# Fitting a minibinder to a basic helix-turn-helix surface

A site that mixes arginines and lysines with exposed hydrophobic side chains poses a chemical problem: a binder has to cover the nonpolar surface without burying charges unpaired. Here that site belonged to a helix-turn-helix type 11 domain-containing protein from Candidatus Woesearchaeota. All structures and binding outcomes below were computed predictions, not measurements.

Target sequence: MGQRDIIDFLKRSRSKWFNASEIASKLNLSVGSVLACLRRLRKSKLIDFRSQMTKAGMVYKNVFVYKFRKPK

Starting minibinder, 94 residues: SLSPEEIASRFAQRLAEKFGEKIAGLVSNQVSSGESSAVDLIEAFGIAIDAAEELNPEKAKEIVAEAKKDLEEAAEEDLDPTFRESQEEIMKDV

Structure prediction before any mutation:
């Protein structure tokens, strides 16, 4: 349920990058469940990920973001 | 006693020594930001372990063994059970 829902969500928005919290919110899943699924998807080479710096109030924070990787 | 940040900092230092600054940065950037939650550290840990294992499984196992010792060293009152369990899960297959 969770892993399939996450990959399907990313496929629907394949041009966009999402952080784990955004995915969790959109799918009504816990962030921990999303992280576990994202790790499995990363290891299976089904998604891309990268780090980006974002501003959180008065400070900057590194955030990992994820995107569907098209089949090779 | 070891906090999640100190465990992550030690892990990043060992990554830098064995794999270089690029992989170490996956963790150290989260530690140095000062706004990272335990969830952010767990996420970084998994990403860094997976990257290290892809490059050199034997060195990755060495670093993970040291991280496991740090988790065992940490007092139970010093670590959130969720952080401990998540880190142990990430490391169990390495």
């Amino acid at each position: 349920m969770g892993q399939r829902d996450i990959i399907d969500f990313l496929k629907r928005s394949r041009s966009k990058w999402f952080n784990a919290s955004e995915i969790a919110s959109k799918l009504n899943l816990s962030v921990g469940s999303v992280l576990a699924c994202l790790r499995r998807l990363r290891k299976s080479k089904l998604i891309d990920f990268r780090s980006q710096m974002t501003k959180a109030g008065m400070v900057y924070k590194n955030v990992f973001v994820y995107k569907f990787r098209k089949p090779k | 006693s070891l906090s999640p940040e100190e465990i992550a900092s030690r892990f990043a230092q060992r990554l830098a020594e064995k794999f270089g600054e690029k992989i170490a940065g996956l963790v150290s950037n989260q530690v140095s930001s000062g706004e990272s939650s335990a969830v952010d550290l767990i996420e970084a840990f998994g990403i860094a372990i997976d990257a290290a294992e892809e490059l050199n499984p034997e060195k990755a196992k060495e670093i993970v063994a040291e991280a496991k010792k740090d988790l065992e060293e940490a007092a139970e009152e010093d670590l959130d059970p969720t952080f401990r369990e998540s880190q142990e899960e990430i490391m169990k297959d390495v």

The binder's third helix made most of the contacts, assisted by helices 2 and 5 and a loop. Each mutant was built from and compared with the template, the best design up to that point.

## Glu54 to Trp

Changing binder Glu54 to Trp gave a poorer predicted binder. This helix 3 glutamate had formed a salt bridge with target Lys45, whereas tryptophan found no lasting partner. A bulky, neutral ring probably suited the basic surroundings less well.

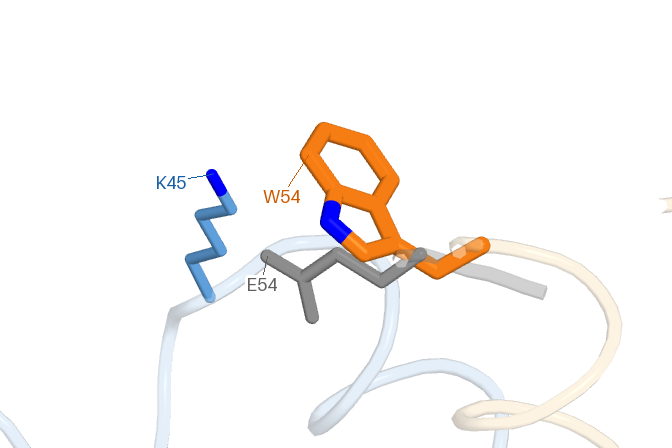
Glu54 to Trp beside target Lys45, with the old side chain gray, the new one orange and the target blue. Each close-up shows one of several predicted models, with close polar atoms joined by dashes; only those that persist from model to model count as bonds in the text.

## Ile47 to Arg

With Ile47 changed to Arg, predicted affinity decreased sharply. From helix 3, the isoleucine had rested against target Arg42, Phe49 and Phe64. The mutant could not be placed reliably, plausibly because it brought a positive charge to a nonpolar patch beside another arginine.

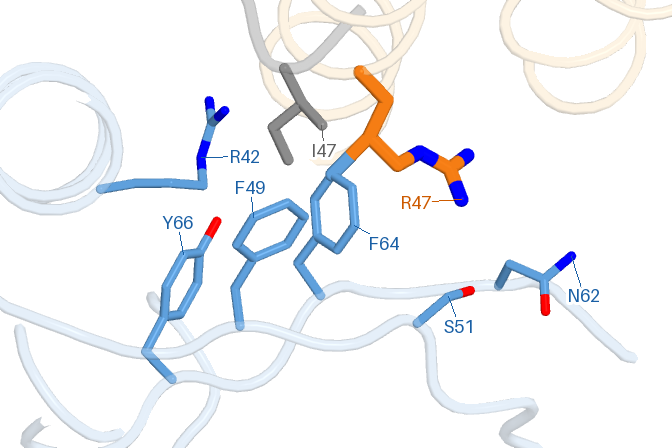
Ile47 to Arg among target Arg42, Phe49, Phe64 and Tyr66.

## Asp40 to Trp, Ala44 to Glu, Ile90 to Trp

Combining Asp40 to Trp, Ala44 to Glu and Ile90 to Trp produced a much poorer predicted binder, with no dependable binding geometry. In the template, Asp40 paired with target Lys61, Ala44 grazed target Phe64, and Ile90 in helix 5 lay against target Arg39. Added bulk or misplaced charge could have been responsible.

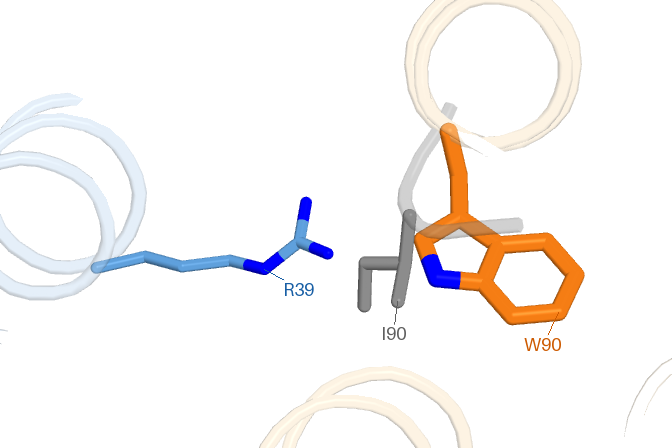
Ile90 to Trp near target Arg39, laid onto the template's pose.

## Glu54 to Asp

Shortening Glu54 to Asp left predicted affinity about unchanged. The salt bridge to target Lys45 disappeared here too, so it seemed dispensable. Tryptophan's penalty more likely came from its bulk or lack of charge.

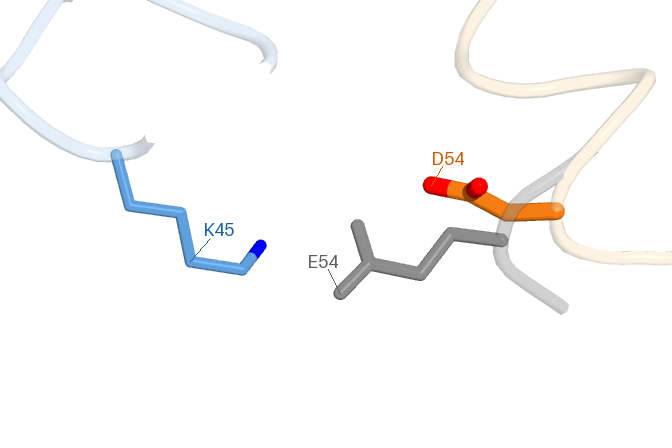
Glu54 to Asp beside target Lys45.

## Asp40 to Gln, Glu53 to Gln, Ile90 to Asp

The mutant carrying Asp40 to Gln, Glu53 to Gln and Ile90 to Asp was a comparable predicted binder. Gln40 only brushed target Lys61 and Val63, and Gln53 lost a faint contact with target Lys43. Asp90 kept the packing and backbone hydrogen bond with target Arg39 and added a salt bridge, perhaps offsetting the one lost at position 40.

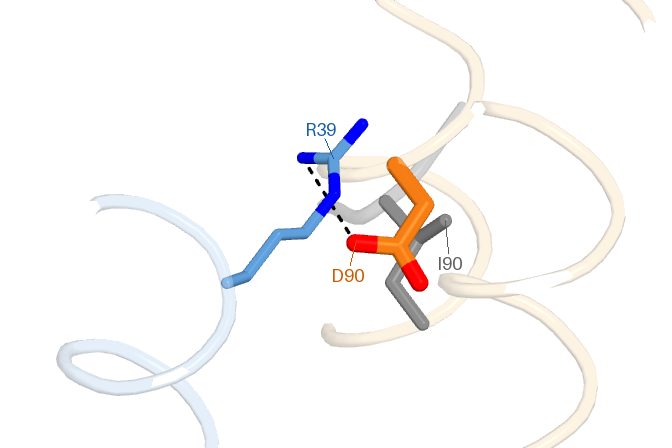
Ile90 to Asp beside target Arg39.

## Asp40 to Met, Glu43 to Lys, Glu53 to His

Predicted affinity decreased greatly with Asp40 to Met, Glu43 to Lys and Glu53 to His. Binder Glu43 had touched target Leu35, Phe64 and Tyr66, hydrogen bonding to the tyrosine. No convincing complex emerged, possibly because helix 3 had become much less negative while facing a basic surface.

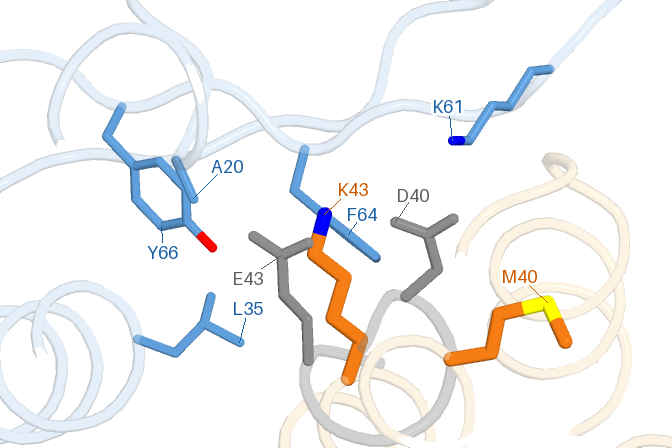
Glu43 to Lys and Asp40 to Met, laid onto the template's pose near target Leu35, Lys61, Phe64 and Tyr66.

## Glu43 to Asp

Glu43 to Asp made a poorer predicted binder. Aspartate kept the hydrogen bond to target Tyr66 and gained a salt bridge with target Arg42, but no longer reached target Phe64. Binder Glu54 also parted from target Lys45. Glutamate's length apparently mattered as well as its charge.

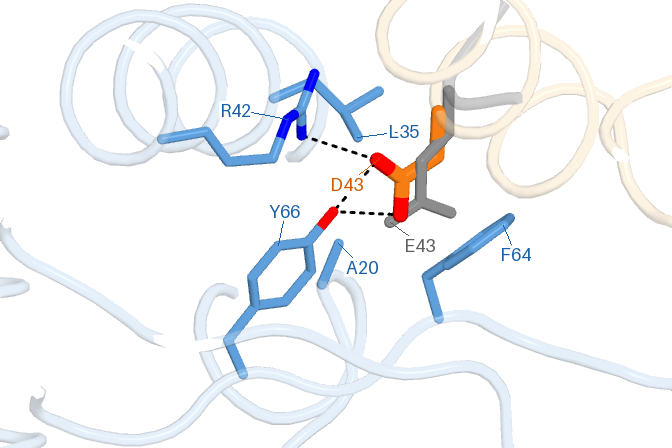
Glu43 to Asp among target Leu35, Arg42, Phe64 and Tyr66.

## Asp50 to Leu

Predicted affinity decreased when Asp50 became Leu. This helix 3 carboxylate had bridged target Arg39, Arg42 and Lys43, whereas leucine merely leaned on Arg42. Binder Ile90 also lost its backbone hydrogen bond. New contacts, including binder Asp93 with target Arg40, seemingly could not compensate.

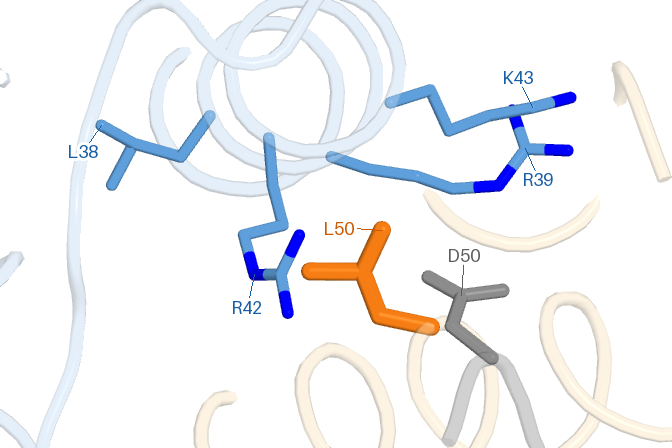
Asp50 to Leu facing target Arg39, Arg42 and Lys43.

## Glu35 to Trp, Ile47 to Glu, Ile90 to Thr

Together, Glu35 to Trp, Ile47 to Glu and Ile90 to Thr gave a far poorer predicted binder, whose position on the target was uncertain. The mutations altered side chains lying against target Val59, the Phe49/Phe64 patch and Arg39, respectively. Charge at position 47 was again a suspect, though not isolated here.

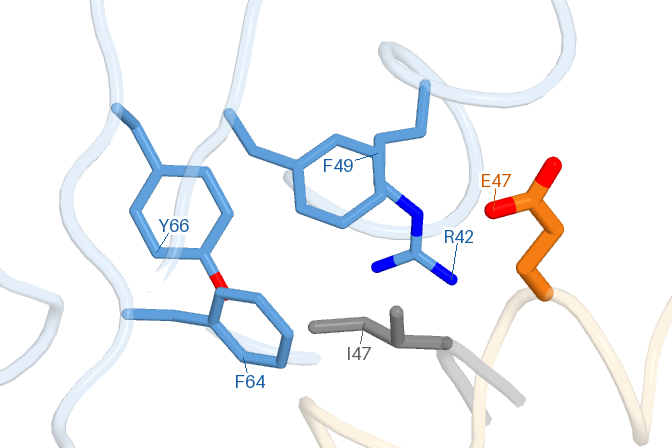
Ile47 to Glu among target Arg42, Phe49, Phe64 and Tyr66.

## Leu26 to Ala, Gln30 to Tyr, Glu89 to Phe

Leu26 to Ala, Gln30 to Tyr and Glu89 to Phe jointly decreased predicted affinity. In helix 2, Ala26 lost contact with target Phe64, while Tyr30 lay along target Asn62, Val63 and Phe64 without glutamine's hydrogen bond to the Asn62 backbone. Phe89 in helix 5 met target Ala36. The new packing may have been worth less than what it replaced.

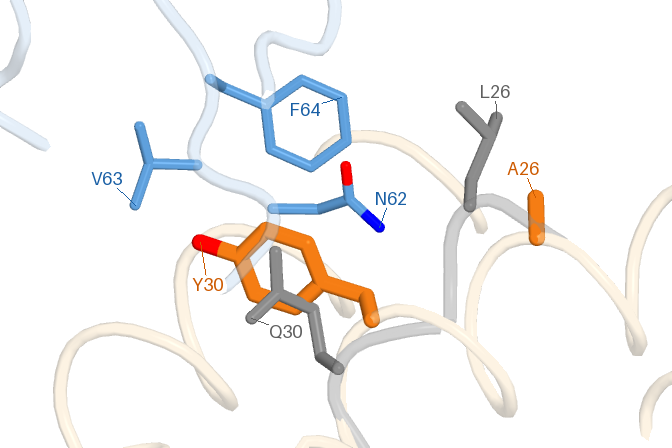
Gln30 to Tyr and Leu26 to Ala beside target Asn62, Val63 and Phe64.

## Ala44 to Thr

The Ala44 to Thr mutant was a poorer predicted binder. Either side chain on helix 3 only skimmed target Phe64, and binder Asp93 gained a salt bridge with target Arg39. The contacts did not explain the decline.

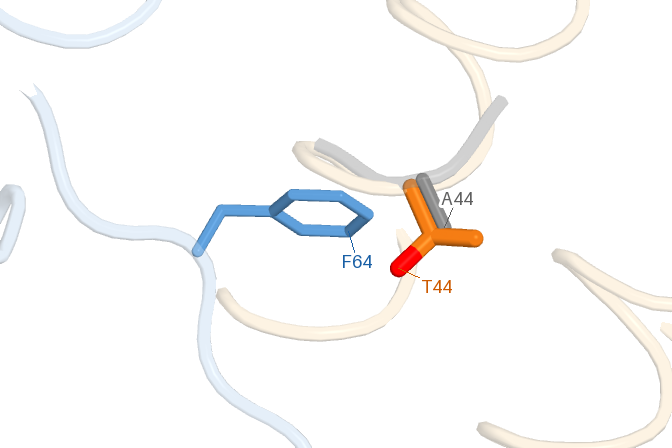
Ala44 to Thr near target Phe64.

## Val39 to Thr

Predicted affinity increased with Val39 to Thr, and this mutant became the template. The helix 3 mutation exchanged a methyl for a hydroxyl, keeping the branched shape and the packing against target Val31. No new contact accounted for the gain.

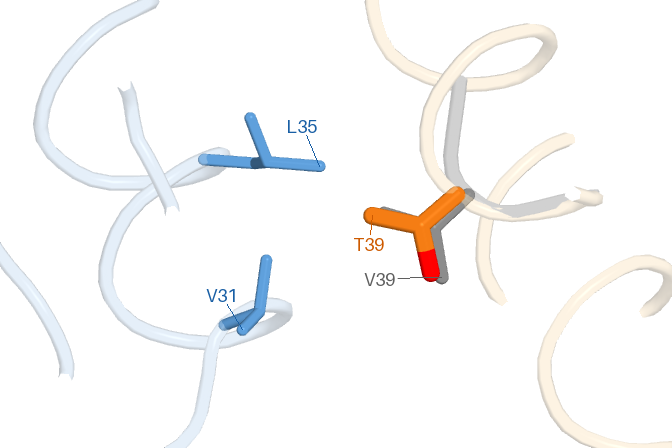
Val39 to Thr beside target Val31 and Leu35.

## Leu26 to His, Asn29 to Ala, Ile42 to Lys

Introducing Leu26 to His, Asn29 to Ala and Ile42 to Lys decreased predicted affinity steeply, leaving no trustworthy arrangement. Leu26 had rested on target Phe64, while Asn29 and Ile42 lightly touched target Asn62 and Leu35, respectively. Polar replacements for hydrophobic residues may have disturbed the interface or the binder's fold.

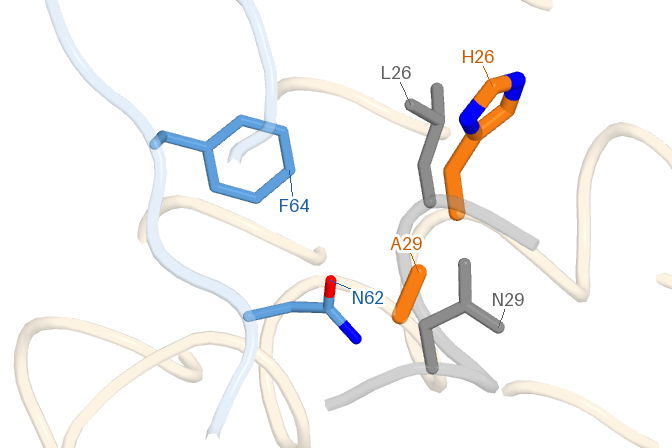
Leu26 to His and Asn29 to Ala, laid onto the template's pose near target Asn62 and Phe64.

## Glu35 to Phe, Ser36 to Ala, Gly46 to Ala

Glu35 to Phe, Ser36 to Ala and Gly46 to Ala yielded a better predicted binder, and all were carried forward with Thr39. In the loop, Phe35 kept the contact with target Val59, perhaps suiting it better than a charged residue, while Ala36 stayed off the target. Ala46, like glycine, just grazed target Arg39 and Arg42 but may have steadied helix 3. Their contributions were not separated.

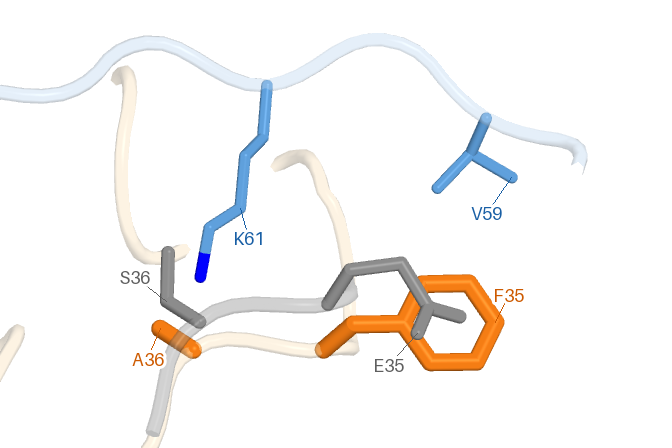
Glu35 to Phe and Ser36 to Ala near target Val59 and Lys61.

## Asp40 to Phe, Glu73 to Ala, Glu88 to Thr

With Asp40 to Phe, Glu73 to Ala and Glu88 to Thr, predicted affinity decreased markedly. Phe40 traded the salt bridge with target Lys61 for packing along target Asn62, Val63 and Phe64. Binder Leu26 lost its packing and Gln30 its hydrogen bond on that same strand. Binder positions 73 and 88 had no lasting target contacts before or after.

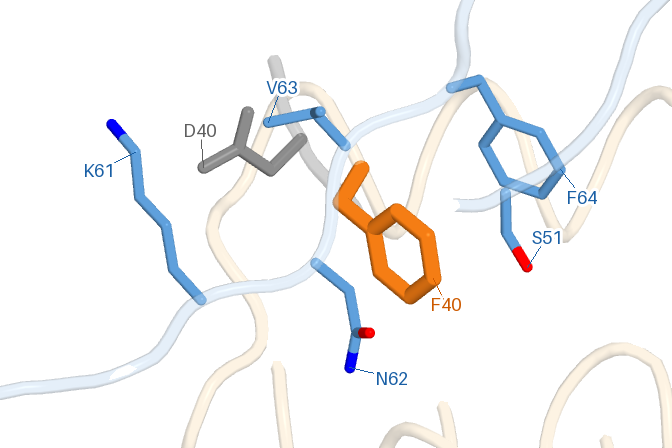
Asp40 to Phe beside target Lys61, Asn62, Val63 and Phe64.

## Gln30 to Leu, Ala44 to Thr, Asp50 to Tyr

The mutant combining Gln30 to Leu, Ala44 to Thr and Asp50 to Tyr was a much poorer predicted binder and could not be positioned with confidence. It lacked the groups that had bonded to the target's Asn62 backbone and to its Arg39, Arg42 and Lys43. These losses may have compounded the cost already seen for Thr44.

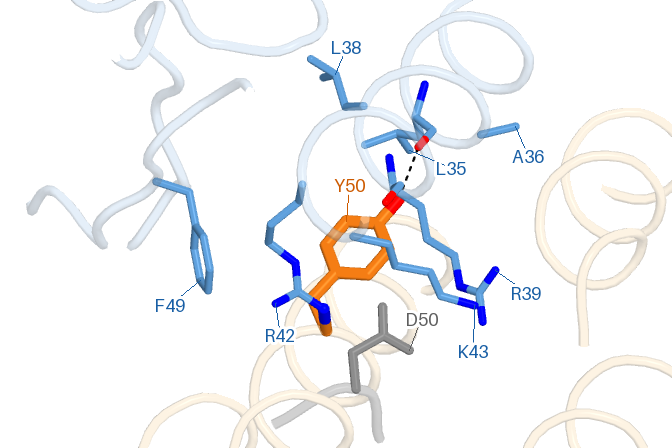
Asp50 to Tyr among target Arg39, Arg42, Lys43 and Phe49.

## Asp40 to Phe

On its own, Asp40 to Phe greatly decreased predicted affinity, so the earlier accompanying mutations were not needed for the loss. The ring again left target Lys61 for Asn62, Val63 and Phe64, and binder Leu26 came away from Phe64. Despite gains such as binder Thr82 meeting target Val31, the ring probably competed with helix 2 for the strand.

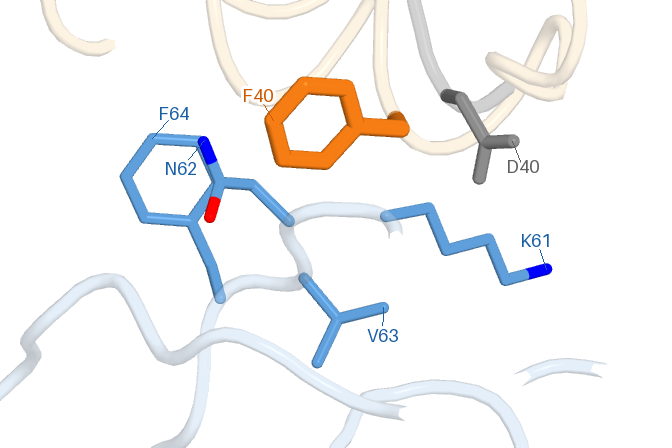
Asp40 to Phe with target Lys61, Asn62, Val63 and Phe64.

## Ile47 to Leu

Changing Ile47 to Leu gave a far poorer predicted binder. Leucine still met target Arg42, Phe49 and Phe64, and binder Glu53 gained a salt bridge to target Arg39. However, binder Asp50 lost target Lys43, and Ile90 lost its packing against target Arg39. The different branching may have shifted how helix 3 sat.

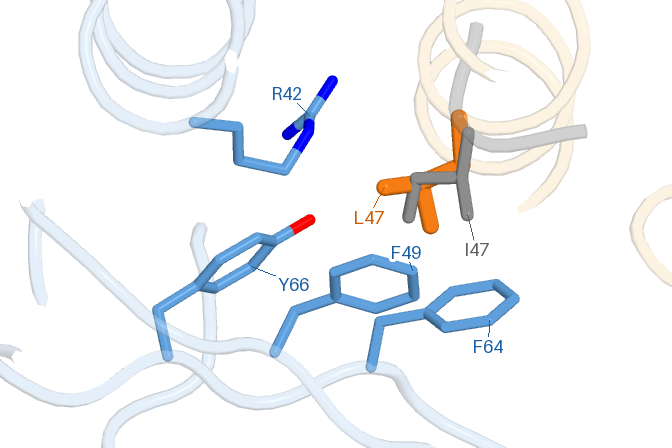
Ile47 to Leu among target Arg42, Phe49, Phe64 and Tyr66.

## The resulting design and the site's preferences

The best design carried Glu35 to Phe, Ser36 to Ala, Val39 to Thr and Gly46 to Ala. It was a better predicted binder than the start, with an interface modelled at moderate confidence.

Final sequence: SLSPEEIASRFAQRLAEKFGEKIAGLVSNQVSSGFASATDLIEAFAIAIDAAEELNPEKAKEIVAEAKKDLEEAAEEDLDPTFRESQEEIMKDV

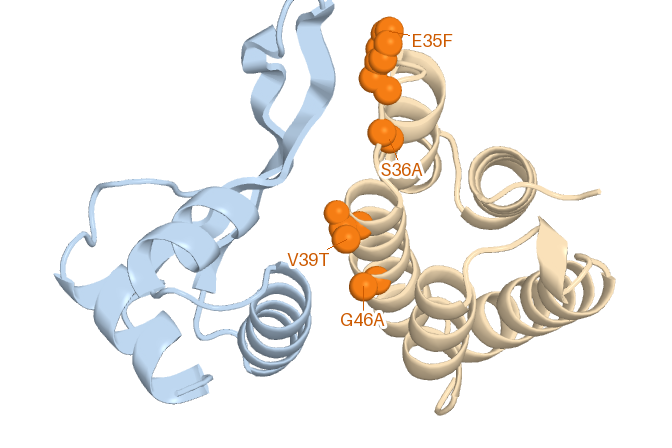
The final complex, with the target pale blue, the binder pale orange and side chains differing from the start as orange spheres.

The predictions favored an acidic helix 3 built around Ile47, which lay against target Phe49 and Phe64 and could not be replaced even by leucine. They favored Asp50 facing target Arg39, Arg42 and Lys43, and the longer Glu43 reaching target Phe64 and Tyr66. Asp40 suited target Lys61, although glutamine was tolerated in one combination, and either acid served at binder position 54.

Around this core, the preferred binder kept Leu26 and Gln30 on the target's strand and Ile90 against target Arg39. It had threonine at position 39 and, as a group, Phe35, Ala36 and Ala46. The predictions argued against charge at binder position 47, aromatic bulk at 40 or 54, threonine at 44, and removing the carboxylate at 50.